Substitutions in a minibinder against the DNA/RNA-binding protein Alba

The binder covers a mostly helical face of Alba, where methionine, leucine and phenylalanine side chains form a nonpolar patch bordered by polar groups and an arginine. The 73-residue minibinder meets this face mainly through its first strand and its first and third helices.

Target sequence: MTEDSIIYIGSKPVMTYVMAVLTAFNQKGADGVVLKARGQAISTAVDVAEVCRNRFISGLSKPEIEIGTEELEGQDGGKRNVSTIAISMRKEEGEAKKPAKKKKDEE

Starting binder: QFILNLEMFEGLERFAEEMRNAPNPEFRRLGRRADRIFERAKPTVDENDNVTLSEETAEKLAEIFDEYLKLKQ

In silico complex, binder last:
Amino acid sequence: MTEDSIIYIGSKPVMTYVMAVLTAFNQKGADGVVLKARGQAISTAVDVAEVCRNRFISGLSKPEIEIGTEELEGQDGGKRNVSTIAISMRKEEGEAKKPAKKKKDEE
Amino acid sequence: QFILNLEMFEGLERFAEEMRNAPNPEFRRLGRRADRIFERAKPTVDENDNVTLSEETAEKLAEIFDEYLKLKQ
């Protein structure tokens, strides 16, 4: 009964979020991590996903990306729209561990 | 607290090694700063192959690596 961990991206450095993603995969036994971001934080979320995938975690499937819009209420009572992203990172089932196939001539 | 497995921690070490071996002397200086952070923290591998980084250590490393990523662009 493993559920995805959700990390909300704000104004911290990219590498701080990267370390949180690594911890989620390692400590919580998570099968996947979802980065959620709005507005200016969207660029940071993409950076976090790219660093995790390219430099720290092998065997991640192609990220699933969902974009959208949220309506927020401002201090003045008015409404404003903000863009959103959800980036789902998930380890590939069993395929990241194919080391036994590279020695097939050992029959 | 940030808890990494050994492979993930080795990823941080490889990041610092990349910086130490870069042709840009500013990148090499950043790599040496990361090395000093690792040396002072002296992180150890526990019985479950986990490495725990304090929040302070992680923040210092994050600043160094983030600066490297920005300059490398």

All structures and outcomes here come from computational predictions of the interface, not from measurement. Each step alters the best design so far, called the baseline, and is compared with it. Substitutions are always in the binder.

Step 1 makes L69I in the third helix, where leucine grazes target V51. The variant ties with the baseline in silico and is not kept. Isoleucine rests against target M15, apparently an even trade of nonpolar contacts.

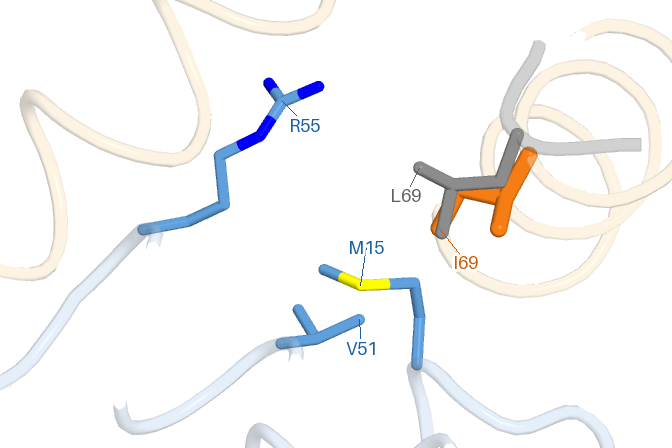
L69I near target M15, V51 and R55, with the old side chain gray, the new one orange and target residues blue. Only one of the repeated predictions is pictured each time, with dashes for its possible hydrogen bonds; the discussion ignores those that don't recur across predictions.

Step 2 combines L4R+L61H. Binder L4, on the first strand, lies against target L22, while binder L61, in the third helix, brushes target M19. The pair underperforms severely in silico, and the binder cannot be placed reliably. Polar groups probably suit this nonpolar patch poorly, though neither substitution is isolated.

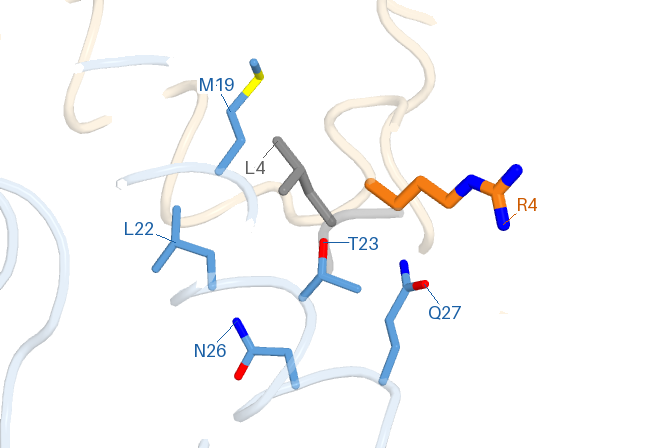
L4R with target M19, L22, T23, N26 and Q27.

Step 3 tries L4F, replacing the same leucine beside target L22. Performance in silico is essentially unchanged, so leucine stays. Phenylalanine reaches both M19 and L22 of the target, suggesting room for a larger nonpolar group but little benefit from one.

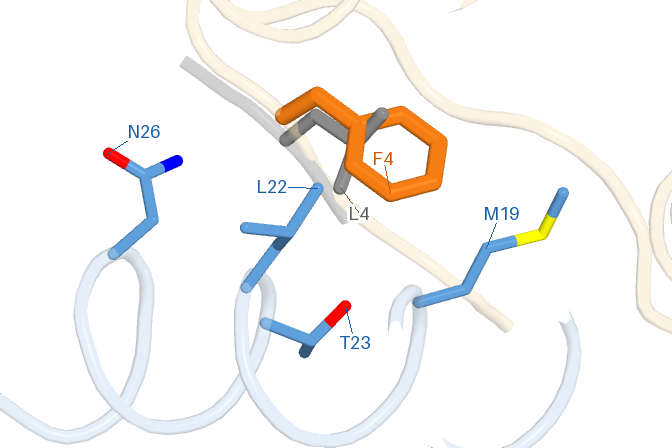
L4F with target M19, L22, T23 and N26.

Step 4 introduces F65K in the third helix, where the ring leans on target M15. In silico the variant underperforms by a wide margin, and no dependable binding geometry emerges. A charged lysine is likely a poor replacement for an aromatic surface against methionine.

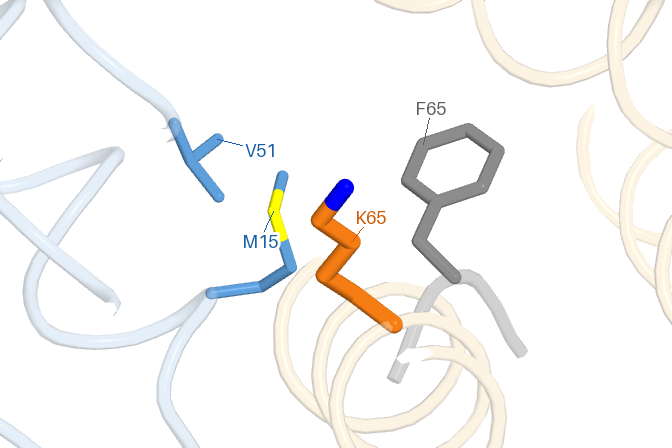
F65K beside target M15 and V51.

Step 5 makes M8Q in the first helix, at a methionine touching target L22 and N26. The result is level with the baseline in silico and is set aside. Glutamine keeps the contact with target L22 and hydrogen bonds to target N26, but binder N50 loses its own bond to that residue, so the changes may cancel.

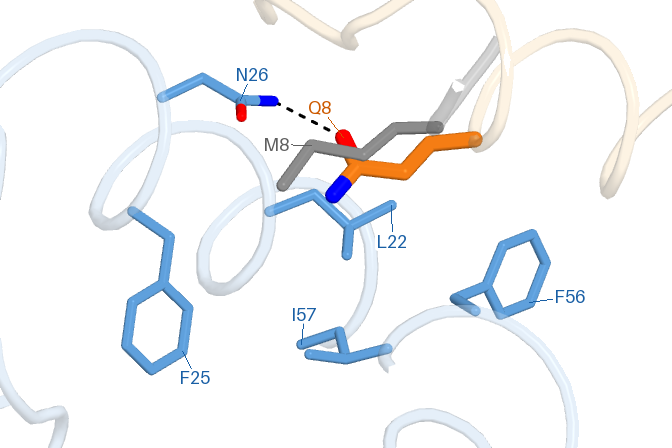
M8Q among target L22, F25, N26, F56 and I57.

Step 6 tests D66N in the third helix, where aspartate sits against target P13. It greatly outperforms the baseline in silico and replaces it. Asparagine touches target M15 as well as P13, and distant contacts shift. Binder E7 hydrogen bonds to the backbone of target S58, binder M8 reaches target I57, and a backbone bond from binder I3 moves from target T23 to Q27. A neutral amide is plausibly easier to bury here than a carboxylate, letting the binder settle differently.

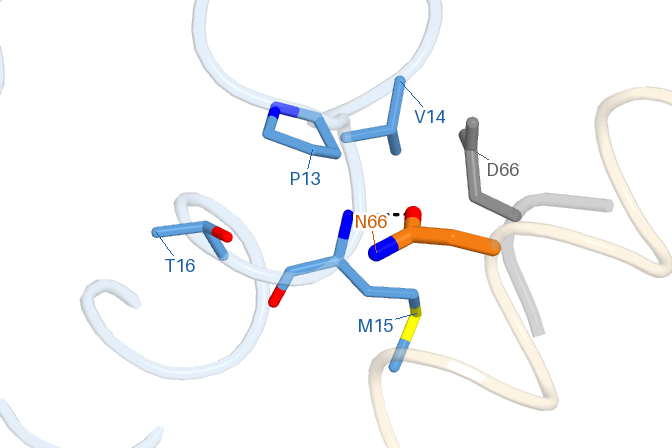
D66N beside target P13, V14, M15 and T16.

Step 7 pairs L12F+N66S. Binder L12, in the first helix, contacts target F56, and binder N66 contacts target P13 and M15. The combination underperforms in silico and is dropped. Yet phenylalanine adds contacts with target M15, M19 and L22, and serine hydrogen bonds to the backbone of target V14 and M15. The ring may crowd the interface, but this step cannot separate the two effects.

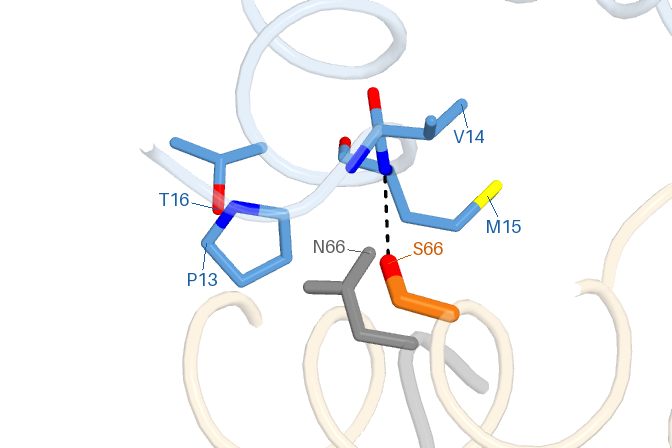
N66S beside target P13, V14, M15 and T16.

Step 8 makes R14D in the first helix, where arginine only skims target R55. The variant underperforms heavily in silico. Despite its complementary charge, aspartate finds no lasting partner. Binder E7 loses its hydrogen bonds to target S58, and the backbone bond from binder I3 returns from target Q27 to T23, suggesting a slide back toward the starting arrangement.

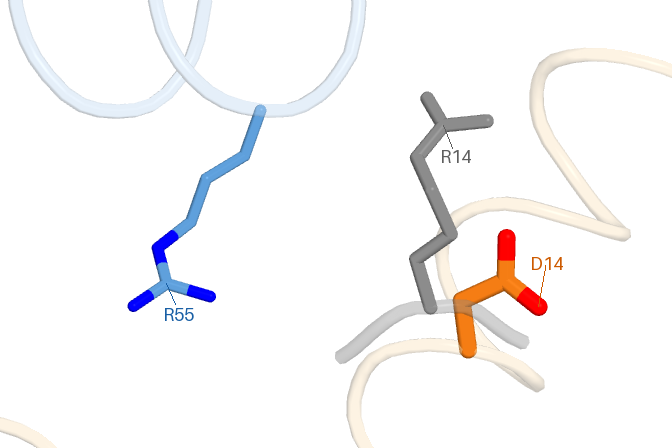
R14D near target R55.

Step 9 applies R14Y+N66D, changing the arginine at the edge of target R55 and the asparagine against target P13 and M15. In silico this design also underperforms by a large margin. Tyrosine makes no stable contact, aspartate retains only target P13, and the bonds to target S58 and Q27 again disappear. Reversing step 6 could explain the loss, although removing the arginine may contribute.

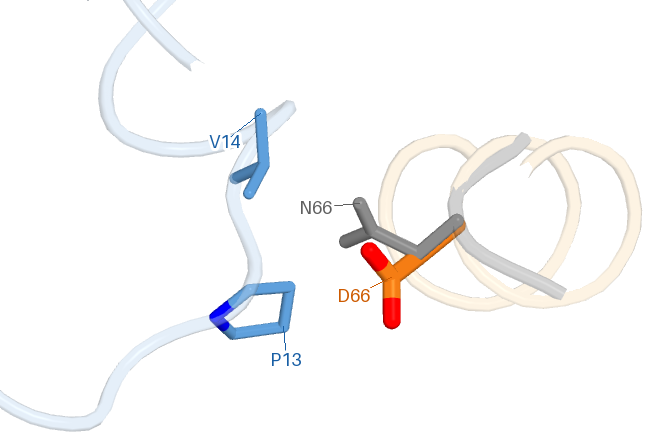
N66D near target P13 and V14, with the old binder overlaid on the new pose.

Step 10 introduces E7G in the first helix. The glutamate lies along target I57 and S58 and hydrogen bonds to the latter, including its backbone. The variant strongly underperforms in silico. Glycine holds none of these contacts, and binder N5 and M8 lose target N26 and I57, respectively. The glutamate probably anchors this edge, and glycine may also loosen the helix.

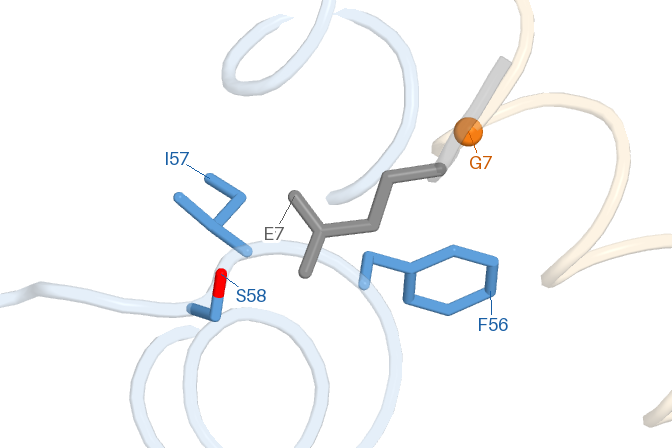
E7G with target F56, I57 and S58.

Step 11 makes K70E at a third-helix position with no persistent target contact. It outperforms the baseline in silico and is carried forward with D66N. Glutamate does not engage the target either, so the contacts leave the gain unexplained.

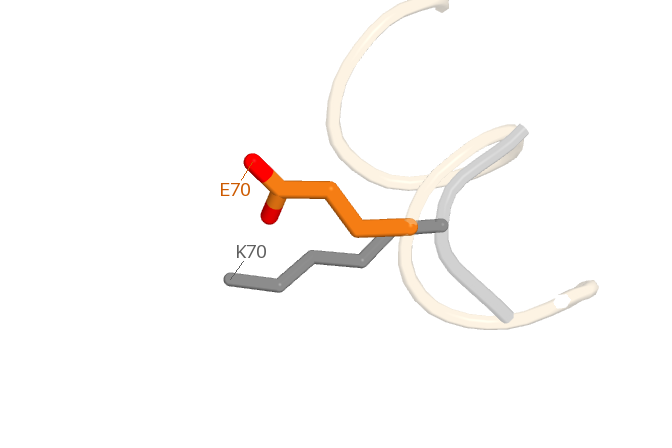
K70E, with no target residue close enough to be drawn.

Step 12 combines F2L+F15M. Binder F2, on the first strand, covers target M19 and T23, and binder F15, in the first helix, meets target R55 and F56. Together the substitutions outperform the baseline in silico, and both are kept. The new side chains have the same partners, while target M19 gains contact with binder L12 and loses it with binder L4. Less bulky groups may fit more easily, but neither can be credited alone.

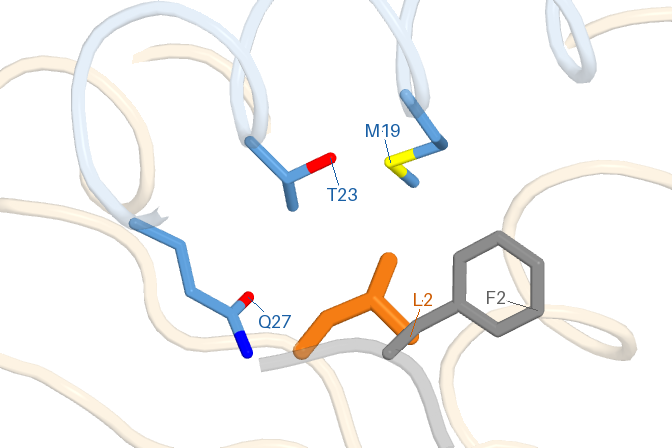
F2L with target M19, T23 and Q27.

Step 13 tries N5S on the first strand, where asparagine rests on target N26. The variant matches the baseline in silico and is not adopted. Serine scarcely reaches that residue, which suggests this side-chain contact matters little.

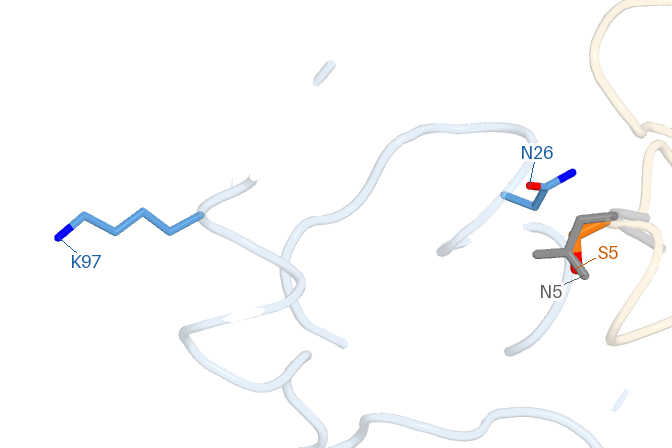
N5S with target N26 and K97.

Step 14 makes L12F alone, at a leucine now touching target M19 and F56. In silico it underperforms. The ring adds target M15 and L22, but binder L2 loses target T23 and binder A62 loses target M15. Extra bulk may prop the surfaces apart, a reading that also fits step 7.

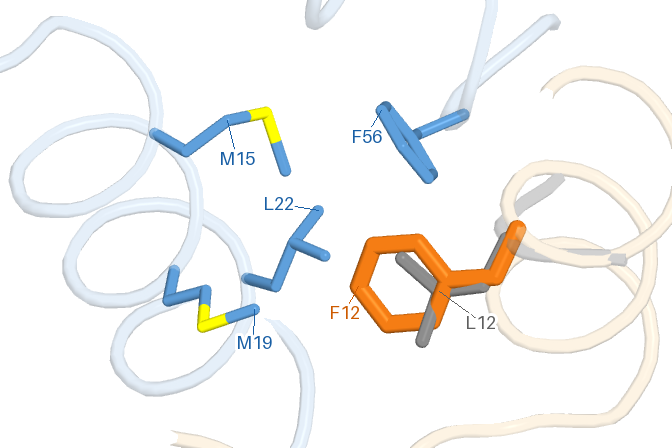
L12F among target M15, M19, L22 and F56.

Step 15 tests Y68F in the third helix, where tyrosine has a glancing contact with target R55. There is no clear change in silico, and the baseline stands. Phenylalanine makes the same marginal contact, so the hydroxyl appears dispensable.

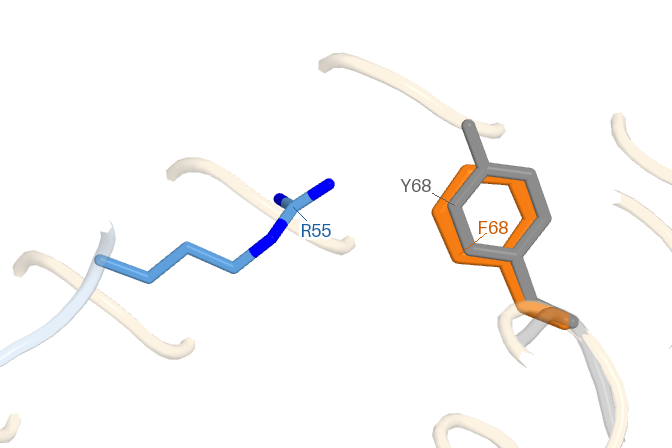
Y68F near target R55.

Step 16 joins M8L+E18K in the first helix. The methionine contacts target L22, N26 and I57, and the glutamate forms a salt bridge with target R55. The pair underperforms drastically in silico, leaving the binder's position uncertain. Repulsion between lysine and the target arginine is a plausible cause, though the shorter reach of leucine may also matter.

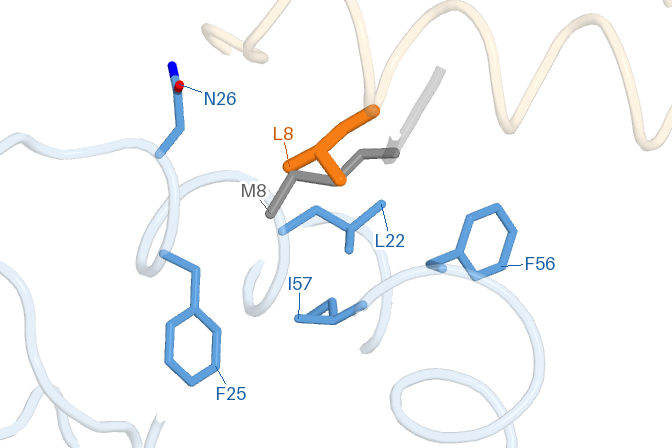
M8L among target L22, F25, N26, F56 and I57.

Step 17 applies E18Y+N66L. Binder E18 pairs with target R55, and binder N66, lying against target P13 and M15, now also hydrogen bonds to the backbone of target V14 and M15. In silico the variant underperforms sharply, with no trustworthy model of the complex. Tyrosine cannot form the salt bridge, nor leucine those side-chain hydrogen bonds, and either loss could be responsible.

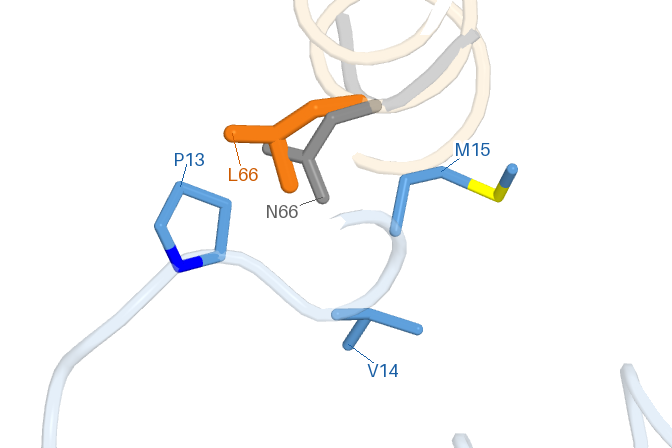
N66L near target P13, V14 and M15, with the variant overlaid on the earlier design's pose.

Step 18 makes D49L at a loop residue that has no regular partner on the target. It performs on a par with the baseline in silico and is not retained. Binder A62 gains a contact with target M19, but the leucine itself stays unengaged, consistent with a peripheral position.

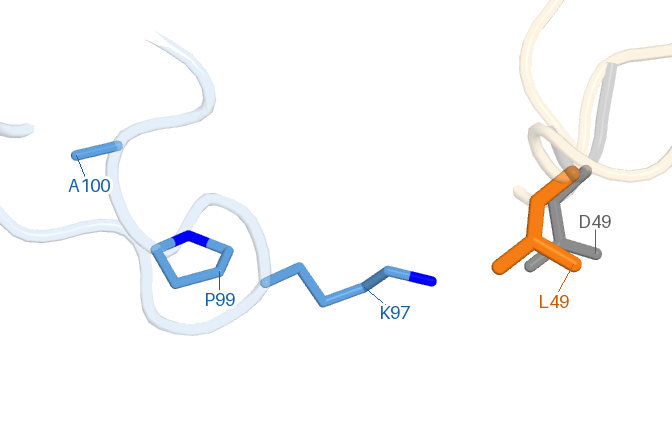
D49L with target K97, P99 and A100.

Step 19 introduces L2W, where the first-strand leucine lies over target M19 and T23. The variant underperforms greatly in silico. Tryptophan keeps both partners, but binder I3 loses its backbone bond to target Q27, and binder L12 and A62 lose target M19 and M15, respectively. The large indole probably displaces the strand and disturbs nearby packing.

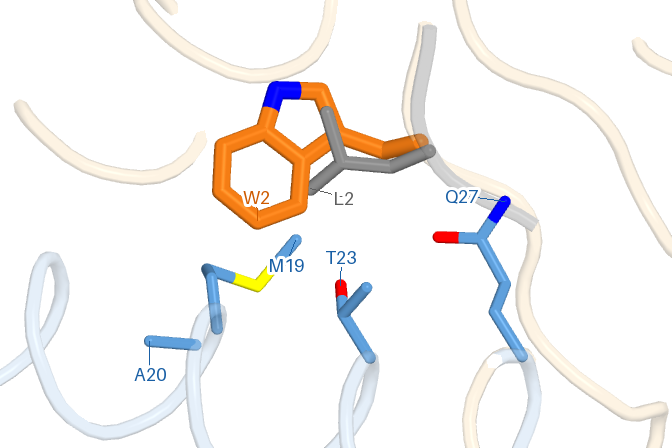
L2W with target M19, A20, T23 and Q27.

The best design is the baseline set in step 12, which carries F2L+F15M+D66N+K70E. It far outperforms the starting binder in silico, and its interface is predicted with confidence.

Final binder: QLILNLEMFEGLERMAEEMRNAPNPEFRRLGRRADRIFERAKPTVDENDNVTLSEETAEKLAEIFNEYLELKQ

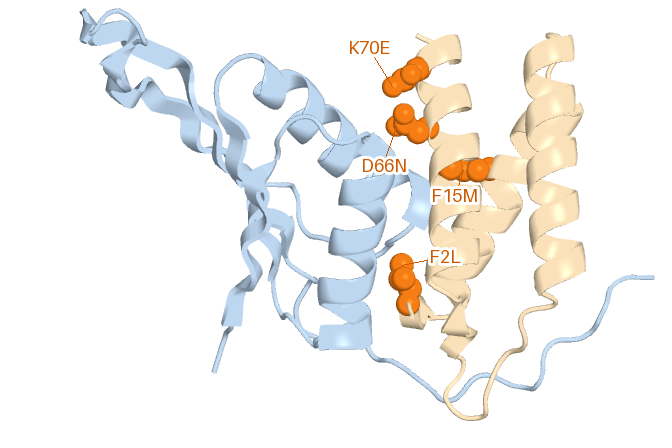
The final complex, with the target pale blue, the binder pale orange and side chains that differ from the start as orange spheres.

Against this face of Alba, the predictions favor a nonpolar center without excess bulk, covering target M15, M19, L22 and F56. On the binder, this means leucine at positions 2 and 12, leucine or phenylalanine at 4, phenylalanine at 65, and leucine or isoleucine at 69. Methionine serves at 8, where glutamine is also tolerated, and at 15, although the choices at 2 and 15 improve the design only as a jointly tested pair.

Around that center, the predictions favor specific polar partners. The clearest is asparagine at binder position 66, beside the backbone of target V14 and M15. Binder E7 bonds to target S58, binder R14 to the backbone of target R55, and the backbone of binder I3 to target N26 and Q27. The salt bridge from binder E18 to target R55 also looks worth keeping, though it is never changed alone, and glutamate at binder position 70 helps without direct contact. The substitutions to avoid, by these predictions, are tryptophan at 2, phenylalanine at 12, glycine at 7, aspartate at 14 or 66, and charged side chains facing the nonpolar patch.